# Fitting a nanobody to an SseB domain

An arginine on a helix of the target offers a binder both a positive charge to pair with and a long stem to pack against. Around it lie a valine, a proline and a glycine-rich loop. The target is an SseB N-terminal domain-containing protein from Streptomycetaceae, and the binder is a 121-residue nanobody.

Target sequence: MQYTGVGDALTLLAEFRAGLVLVPQISPGGPVWTGDQGGVRWIYAFTDEAELVSFATARAHQGGVLDYLTVYGARLLDVGVPAVGVPAGVALNVAGSMPMLFPPVRGIVPDAAAVDGR

Starting nanobody: QVQLVESGGGLVQAGGSLRLSCAASGYTSSISDYGWFRQAPGKEREGVAAMFTDAGGTLYADSVKGRFTISRDKGKNTVYLQMDSLKPEDTATYYCAAALSSQSNSYFDQWGQGTQVTVSS

Predicted complex (target, then binder):
């Protein structure tokens, strides 16, 4: 049996989809934070408040950054990503020790939102 | 079963405003999320806005951010897209979509028929 990185990614994806994450908002009930990196729009997500606070501190943001919603990771991939209108993914815990990216590829995001050359 | 019907499209001058409505009927308690999409002639359909109905958050495409607002009427099964400062590039057929609470890879599986928005210069 040959080990591949794809198997690890699918396990992490399944765990992400089933878990609740915090998604920072610009204002209560309003738009969520996103950022651009490498031609992809990233929706920021965090496994807990400590990870969110680390992100807010690293970006030198104040007050309003602590507004957030809580959703299953699946909802970010299946609802959030398609709505952005450009290639998009989810960036998890980006200011922490174990950051993770869920890019706009088939098998991670809905096929209509994927940009891999299939 | 869920049905979505859009209304409120039309012809408007650049800089003007329109408000689209999406009335949901049928088994609407199963709807977890709403989205607005659009498709211009010769282009792929693209996302415009989404709302996480139970969690209360929103997302917008960059091209409409600050100009368009998705909202929902509490007590009615109606979601809106307020479109302000319209530009000719906003000309498209606009579709309402709903995600049901069941698991699916293609979870935006309830779609309206679309309403035309035409923005003249």
């Amino acid at each position: 049996m040959q080990y591949t990185g794809v198997g690890d990614a699918l396990t992490l994806l399944a765990e992400f989809r089933a878990g609740l994450v915090l998604v920072p908002q610009i204002s209560p009930g309003g738009p969520v934070w996103t950022g651009d990196q490498g031609g992809v729009r990233w929706i920021y997500a965090f496994t807990d408040e400590a990870e969110l606070v680390s992100f807010a501190t690293a970006r030198a943001h104040q007050g309003g950054v602590l507004d957030y919603l809580t959703v299953y990771g699946a909802r970010l991939l299946d609802v959030g990503v398609p709505a952005v209108g450009v290639p998009a993914g989810v960036a998890l815990n980006v200011a922490g020790s174990m950051p993770m990216l869920f890019p706009p590829v088939r098998g991670i995001v809905p096929d209509a939102a994927a940009v891999d050359g299939r | 079963q869920v049905q979505l019907v859009e209304s409120g499209g039309g012809l408007v001058q650049a800089g003007g405003s329109l408000r689209l409505s999406c009335a949901a009927s049928g088994y609407t308690s199963s709807i977890s999320d709403y989205g607005w999409f659009r498709q211009a002639p010769g282009k792929e359909r693209e996302g415009v806005a989404a709302m996480f109905t139970d969690a209360g958050g929103t997302l917008y495409a960059d091209s409409v951010k600050g100009r368009f607002t998705i909202s929902r009427d509490k007590g009615k099964n109606t979601v809106y897209l307020q479109m302000d400062s319209l530009k000719p590039e906003d000309t498209a057929t606009y579709y309402c979509a709903a995600a049901l609470s069941s698991q699916s890879n293609s979870y935006f599986d309830q779609w309206g028929q679309g309403t035309q928005v035409t923005v003249s210069s």

All structures and binding changes here come from a computational model, not from measurement. Residues are numbered sequentially along each chain, without an antibody numbering scheme. Each mutant is built on and compared with the best design so far, called the reference.

## 1. Ser32Tyr/Thr58Arg

This mutant underperforms in silico. In the reference, CDR1's Ser32 makes a backbone hydrogen bond to target Arg75, and CDR2's Thr58 pairs with the backbone of target Gly30 and Val32. Either larger replacement could disturb these bonds, but the mutant has no reliable pose to inspect.

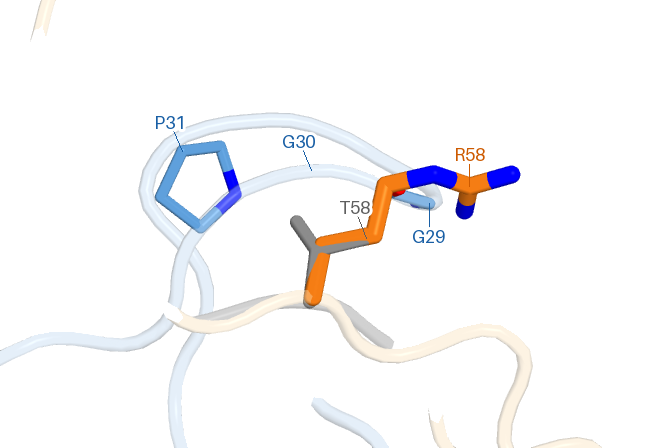
Thr58Arg overlaid on the reference pose near Gly29, Gly30 and Pro31, with the old side chain gray, the new one orange and target residues blue. Throughout, dashed lines are the polar contacts of just the one model drawn; a bond that most other predictions lack is treated as absent in the text.

## 2. Asp33Ser/Tyr107Asp

Predicted affinity falls with these mutations. Ser33 cannot keep Asp33's salt bridge to target Arg75, and CDR3's Asp107 puts a negative charge where tyrosine rested against target Asp78. Both are plausible costs, though the mutant's placement is uncertain.

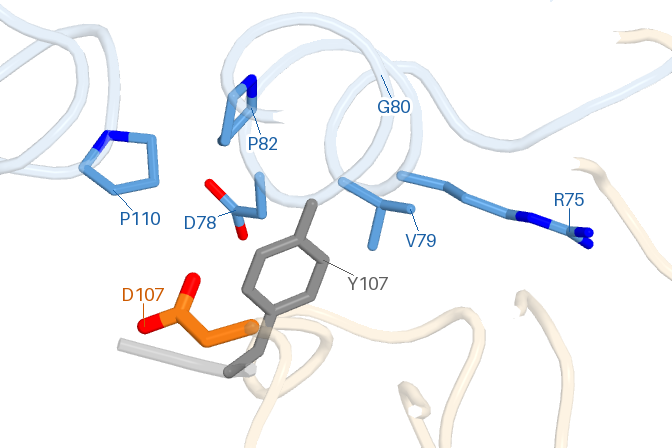
Tyr107Asp beside target Arg75, Asp78 and Val79.

## 3. Ala50Pro/Phe52Trp

The pair ranks far worse. In CDR2, Phe52 lies against target Arg75 and Val79, while Ala50 only grazes Val79 and Ala83. Tryptophan may be too bulky or proline may distort the strand; no convincing complex emerges.

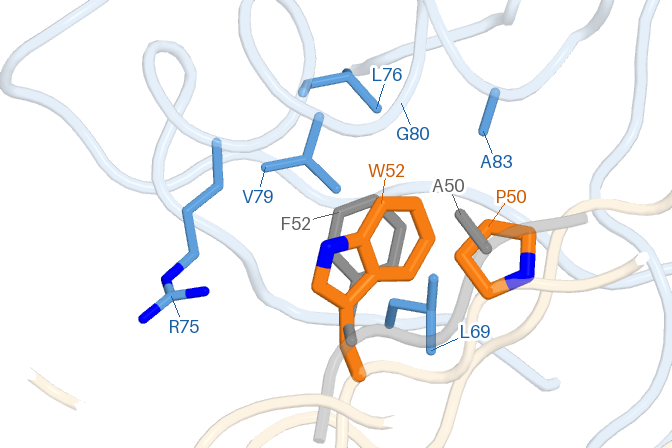
Ala50Pro/Phe52Trp near target Arg75, Val79 and Ala83.

## 4. Asp54Leu

This single mutation is expected to hurt badly. CDR2's Asp54 forms a salt bridge with target Arg75, which leucine cannot make, and the pose becomes unreliable. The lost charge or a poor fit for a greasy side chain in this loop could be responsible.

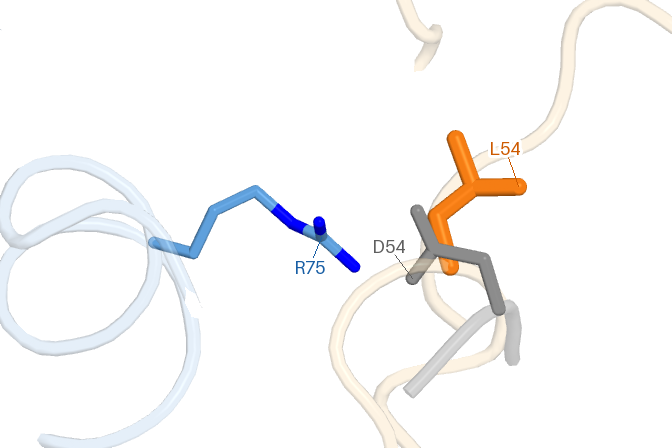
Asp54Leu overlaid on the reference pose beside target Arg75.

## 5. Ser101Pro/Ser104Asp

The mutant is inferior by the score and lacks a dependable pose. Ser101 has no lasting target contact and Ser104 only brushes target Arg17, so the contacts explain little. Proline might alter the shape of CDR3.

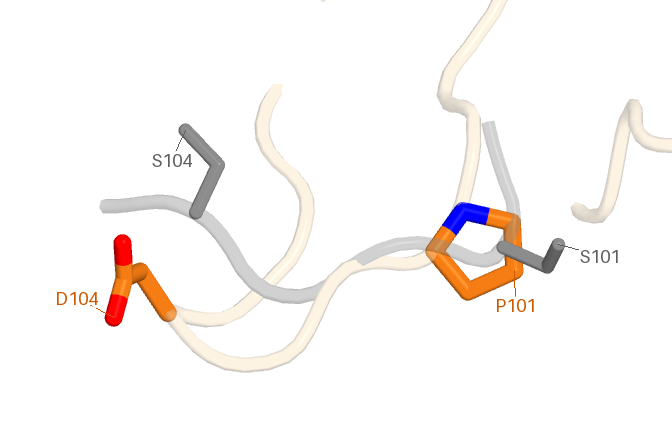
Ser101Pro/Ser104Asp overlaid on the reference pose, with no target residue close enough to draw.

## 6. Ser102Thr/Tyr107Gly

This pair outperforms the reference in silico and replaces it. Position 102 makes no stable contact before or after, and Gly107 gives up most of the tyrosine's packing on target Asp78. Elsewhere, binder Glu44 gains a salt bridge to target Arg118, while Asp54 loses its bridge to Arg75. The contacts offer no clear reason for the gain, but neither the tyrosine nor the Asp54 bridge appears indispensable.

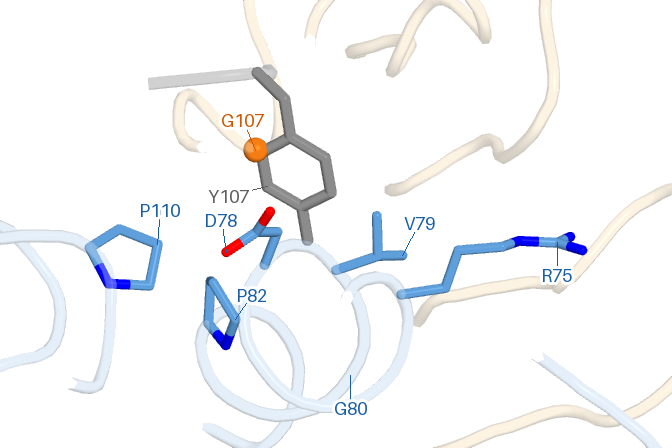
Tyr107Gly beside target Arg75, Asp78 and Val79.

## 7. Ala50Val/Ala55Ser

Predicted affinity falls sharply, and the docking is uncertain. Valine may crowd the spot where Ala50 skims target Val79 and Ala83. Serine, meanwhile, brings a polar hydroxyl to where Ala55 sits against the hydrophobic target Leu69.

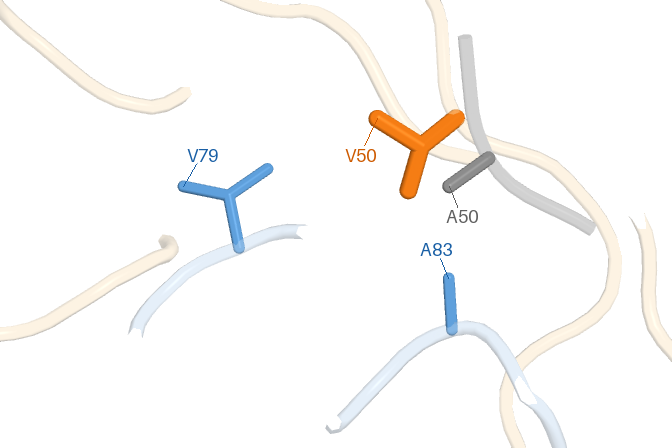
Ala50Val near target Val79 and Ala83.

## 8. Ser32Gln

The mutant ranks better and becomes the reference. Gln32 keeps the backbone hydrogen bond to target Arg75 and now also packs against that residue, probably thanks to its longer reach. Binder Asp54 regains its bridge to Arg75, while the Glu44 bridge to target Arg118 disappears.

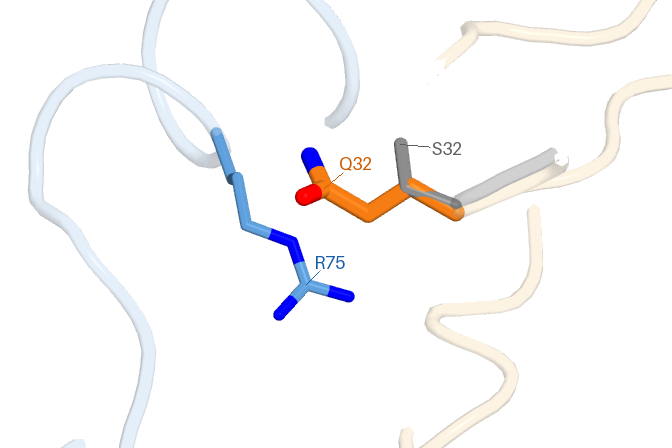
Ser32Gln beside target Arg75.

## 9. Phe52Tyr

Adding this hydroxyl is expected to hurt. Tyr52 still packs on target Arg75 and Val79 and gains hydrogen bonds to the backbone of Arg75 and Gly80, but it loses phenylalanine's contact with Leu76. The new bonds may not repay the cost of burying a polar group and shifting the ring.

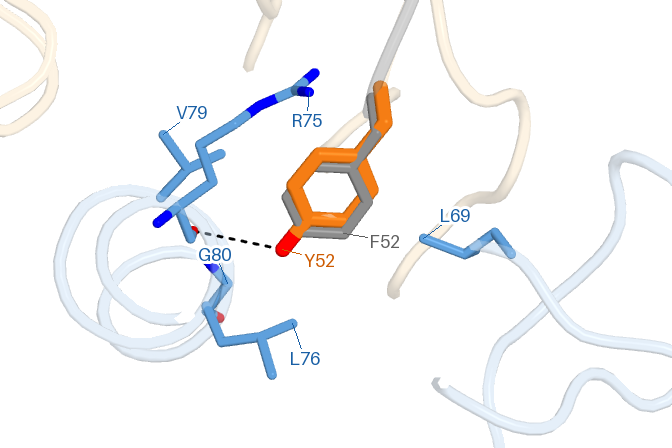
Phe52Tyr among target Arg75, Leu76, Val79 and Gly80.

## 10. Asp33Glu/Ala99Lys

This mutant is far inferior by the score, with no trustworthy pose. Glutamate keeps Asp33's charge but may overshoot its position against target Arg75 and Val79. In CDR3, lysine adds bulk and charge where Ala99 lightly touches the hydrophobic Val79.

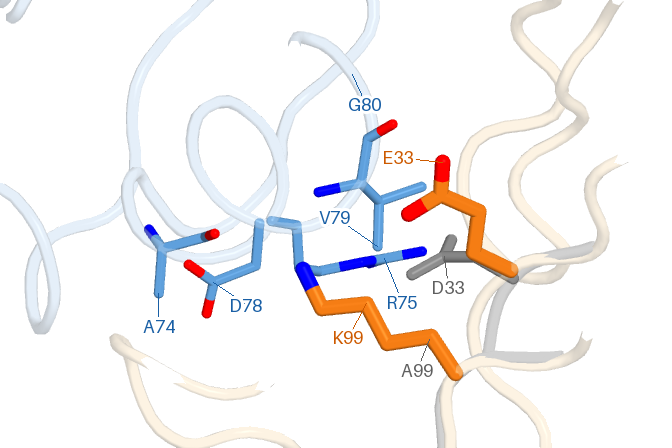
Asp33Glu/Ala99Lys overlaid on the reference pose near target Arg75, Asp78 and Val79.

## 11. Leu59Arg/Gly107His

Together these underperform heavily in silico, leaving the binding mode unresolved. CDR2's Leu59 nestles against target Val32, Ile43 and Gly80, a nonpolar patch that probably suits arginine poorly. Gly107 has little contact to lose, though the histidine's effect cannot be separated out.

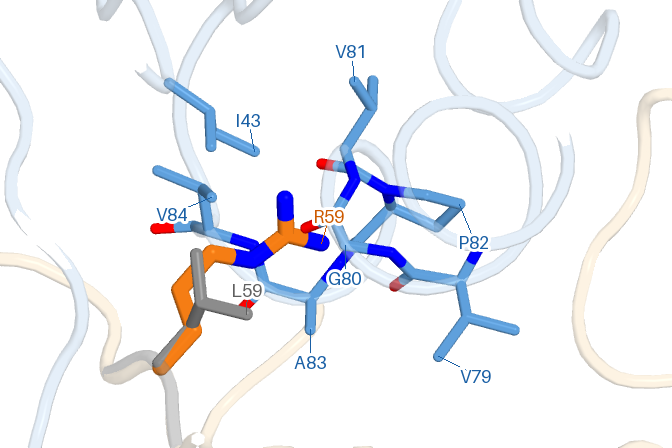
Leu59Arg overlaid on the reference pose near target Ile43, Val79 and Gly80.

## 12. Thr58Asn

Predicted affinity is essentially unchanged, so the reference stays. Thr58's backbone pairing with target Gly30 and Val32 gives way to a hydrogen bond from Asn58 to the Gly29 backbone, and binder Glu44 again bridges to target Arg118. The exchanges seem to balance.

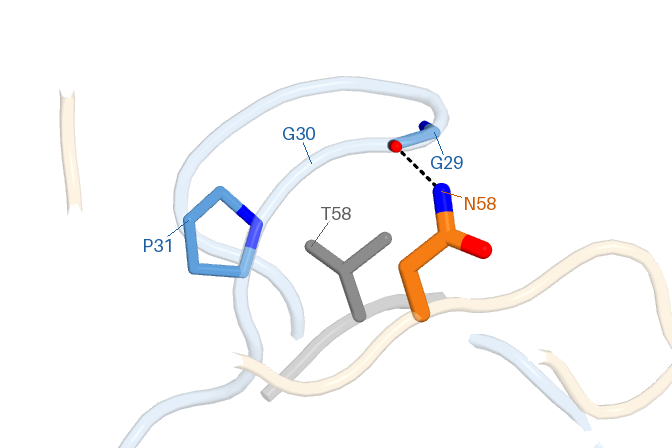
Thr58Asn beside target Gly29, Gly30 and Pro31.

## 13. Asp33Glu/Gly107Arg

This combination ranks far worse and yields no credible pose. Arginine at 107 could in principle complement the nearby target Asp78. Glutamate again lengthens the acid facing target Arg75, making it a suspect, although it has not been tested alone.

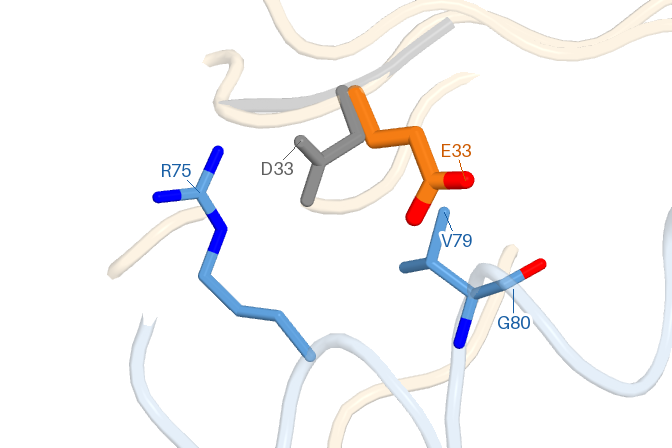
Asp33Glu overlaid on the reference pose near target Arg75 and Val79.

## 14. Gln32Ser/Ser104Phe

Predicted affinity drops steeply. Returning to Ser32 undoes the mutation that added packing on target Arg75. Yet mutant 6 docked with that serine and differs from this one only at 104, so phenylalanine likely explains the loss of a clear pose, even though Ser104 has no regular target contact.

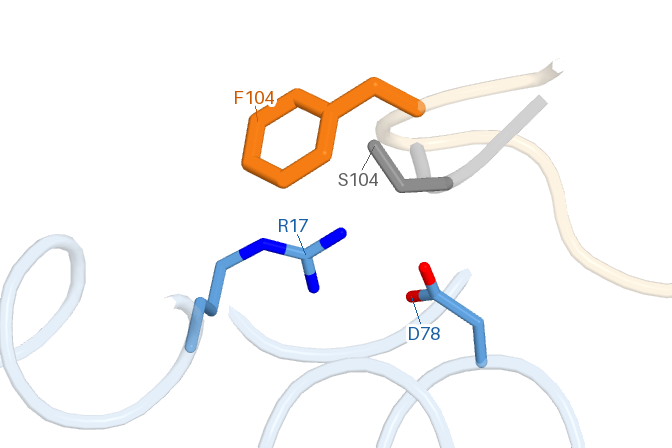
Ser104Phe near target Arg17 and Asp78.

## 15. Gly56Phe/Gly57Phe

The two rings are expected to hurt severely, and the model finds no firm placement. These CDR2 glycines pass close to target Gln25 and Gly30. Phenylalanines may not fit there, or may prevent a turn that needs glycine's flexibility.

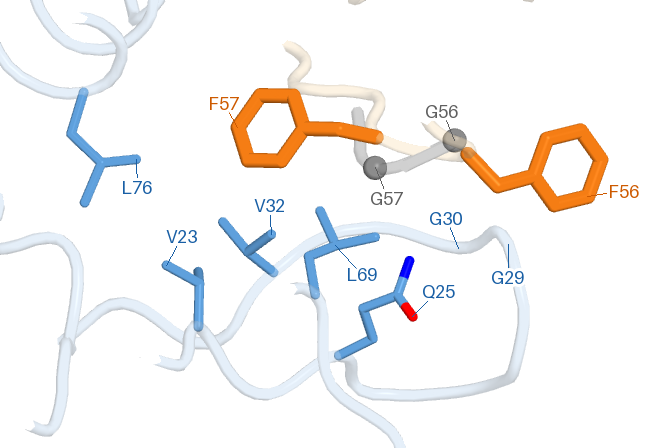
Gly56Phe/Gly57Phe near target Gln25, Gly29, Gly30 and Leu69.

## 16. Asp33Pro/Phe108Leu

The mutant underperforms by a wide margin in silico. Proline removes the acid that pairs with target Arg75, and leucine replaces the CDR3 ring lying on target Val79. Without a reliable pose, either loss could be to blame.

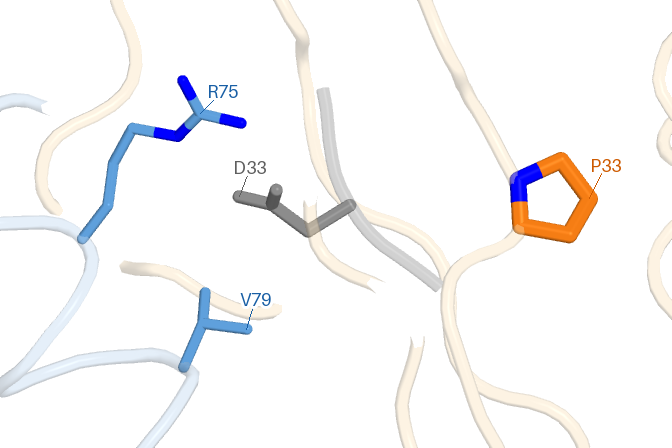
Asp33Pro overlaid on the reference pose near target Arg75 and Val79.

## 17. Gly107Arg/Phe108Tyr

This pair is superior by the score and becomes the reference. Tyr108 keeps the packing on target Val79, adds a hydrogen bond to its backbone and reaches Pro82. Arg107, like the glycine, only grazes target Asp78. The contacts point toward tyrosine, though neither mutation is tested alone. Arginine's tolerance here also strengthens the suspicion against Glu33 in mutant 13.

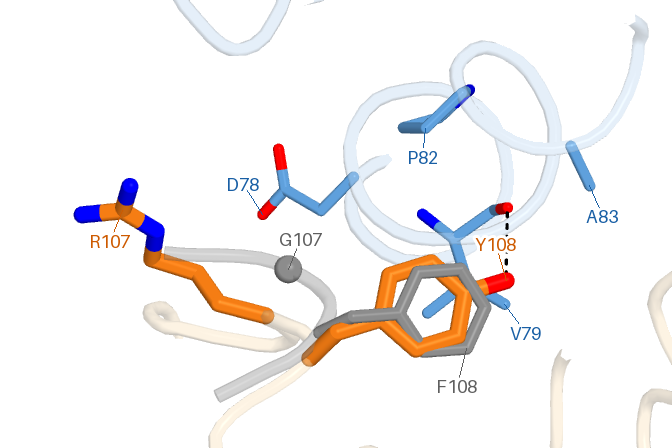
Gly107Arg/Phe108Tyr near target Asp78, Val79 and Pro82.

## The resulting design

Mutant 17 is the best overall, carrying Ser32Gln, Ser102Thr, Tyr107Arg and Phe108Tyr relative to the start. It ranks far better than the starting nanobody, and its predicted interface is moderately confident.

Final nanobody: QVQLVESGGGLVQAGGSLRLSCAASGYTSSIQDYGWFRQAPGKEREGVAAMFTDAGGTLYADSVKGRFTISRDKGKNTVYLQMDSLKPEDTATYYCAAALSTQSNSRYDQWGQGTQVTVSS

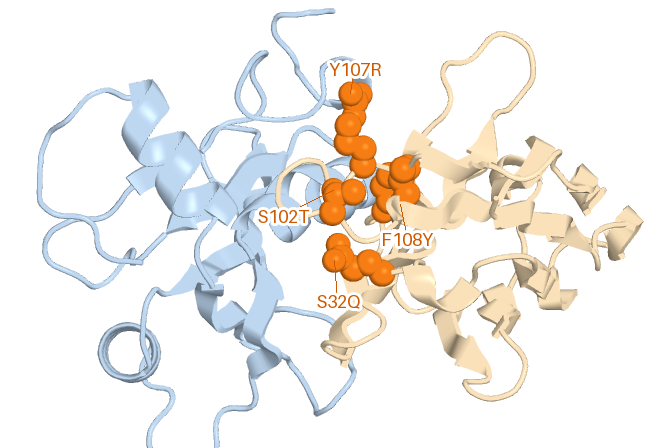
The final complex, with the target pale blue, the binder pale orange and side chains that differ from the start as orange spheres.

## What this target wants

The predictions favor surrounding target Arg75 and Val79 with a short acid at binder position 33, glutamine at 32 and phenylalanine at 52. Every mutant that replaces Asp33 ranks worse, though always with a second mutation. Asp54 is preferred to leucine, even though its salt bridge comes and goes and is absent from the final model. At 108, the best design has a tyrosine that packs on target Val79 and Pro82 and bonds to the Val79 backbone.

Along CDR2, the models favor keeping Ala55 against target Leu69, Leu59 against Val32 and Ile43, and threonine or asparagine at 58 to bond with the glycine-rich loop. In the framework, binder Phe37 and Tyr60 cover target Pro82 and Pro31, and Asp62 pairs with Arg41; these positions remain untested.

Position 107 accepts both glycine and arginine. The predictions argue against a hydroxyl at 52 and a large ring at 104 and, more tentatively, against extra bulk at 50, 56 and 57 or charge at 59 and 99.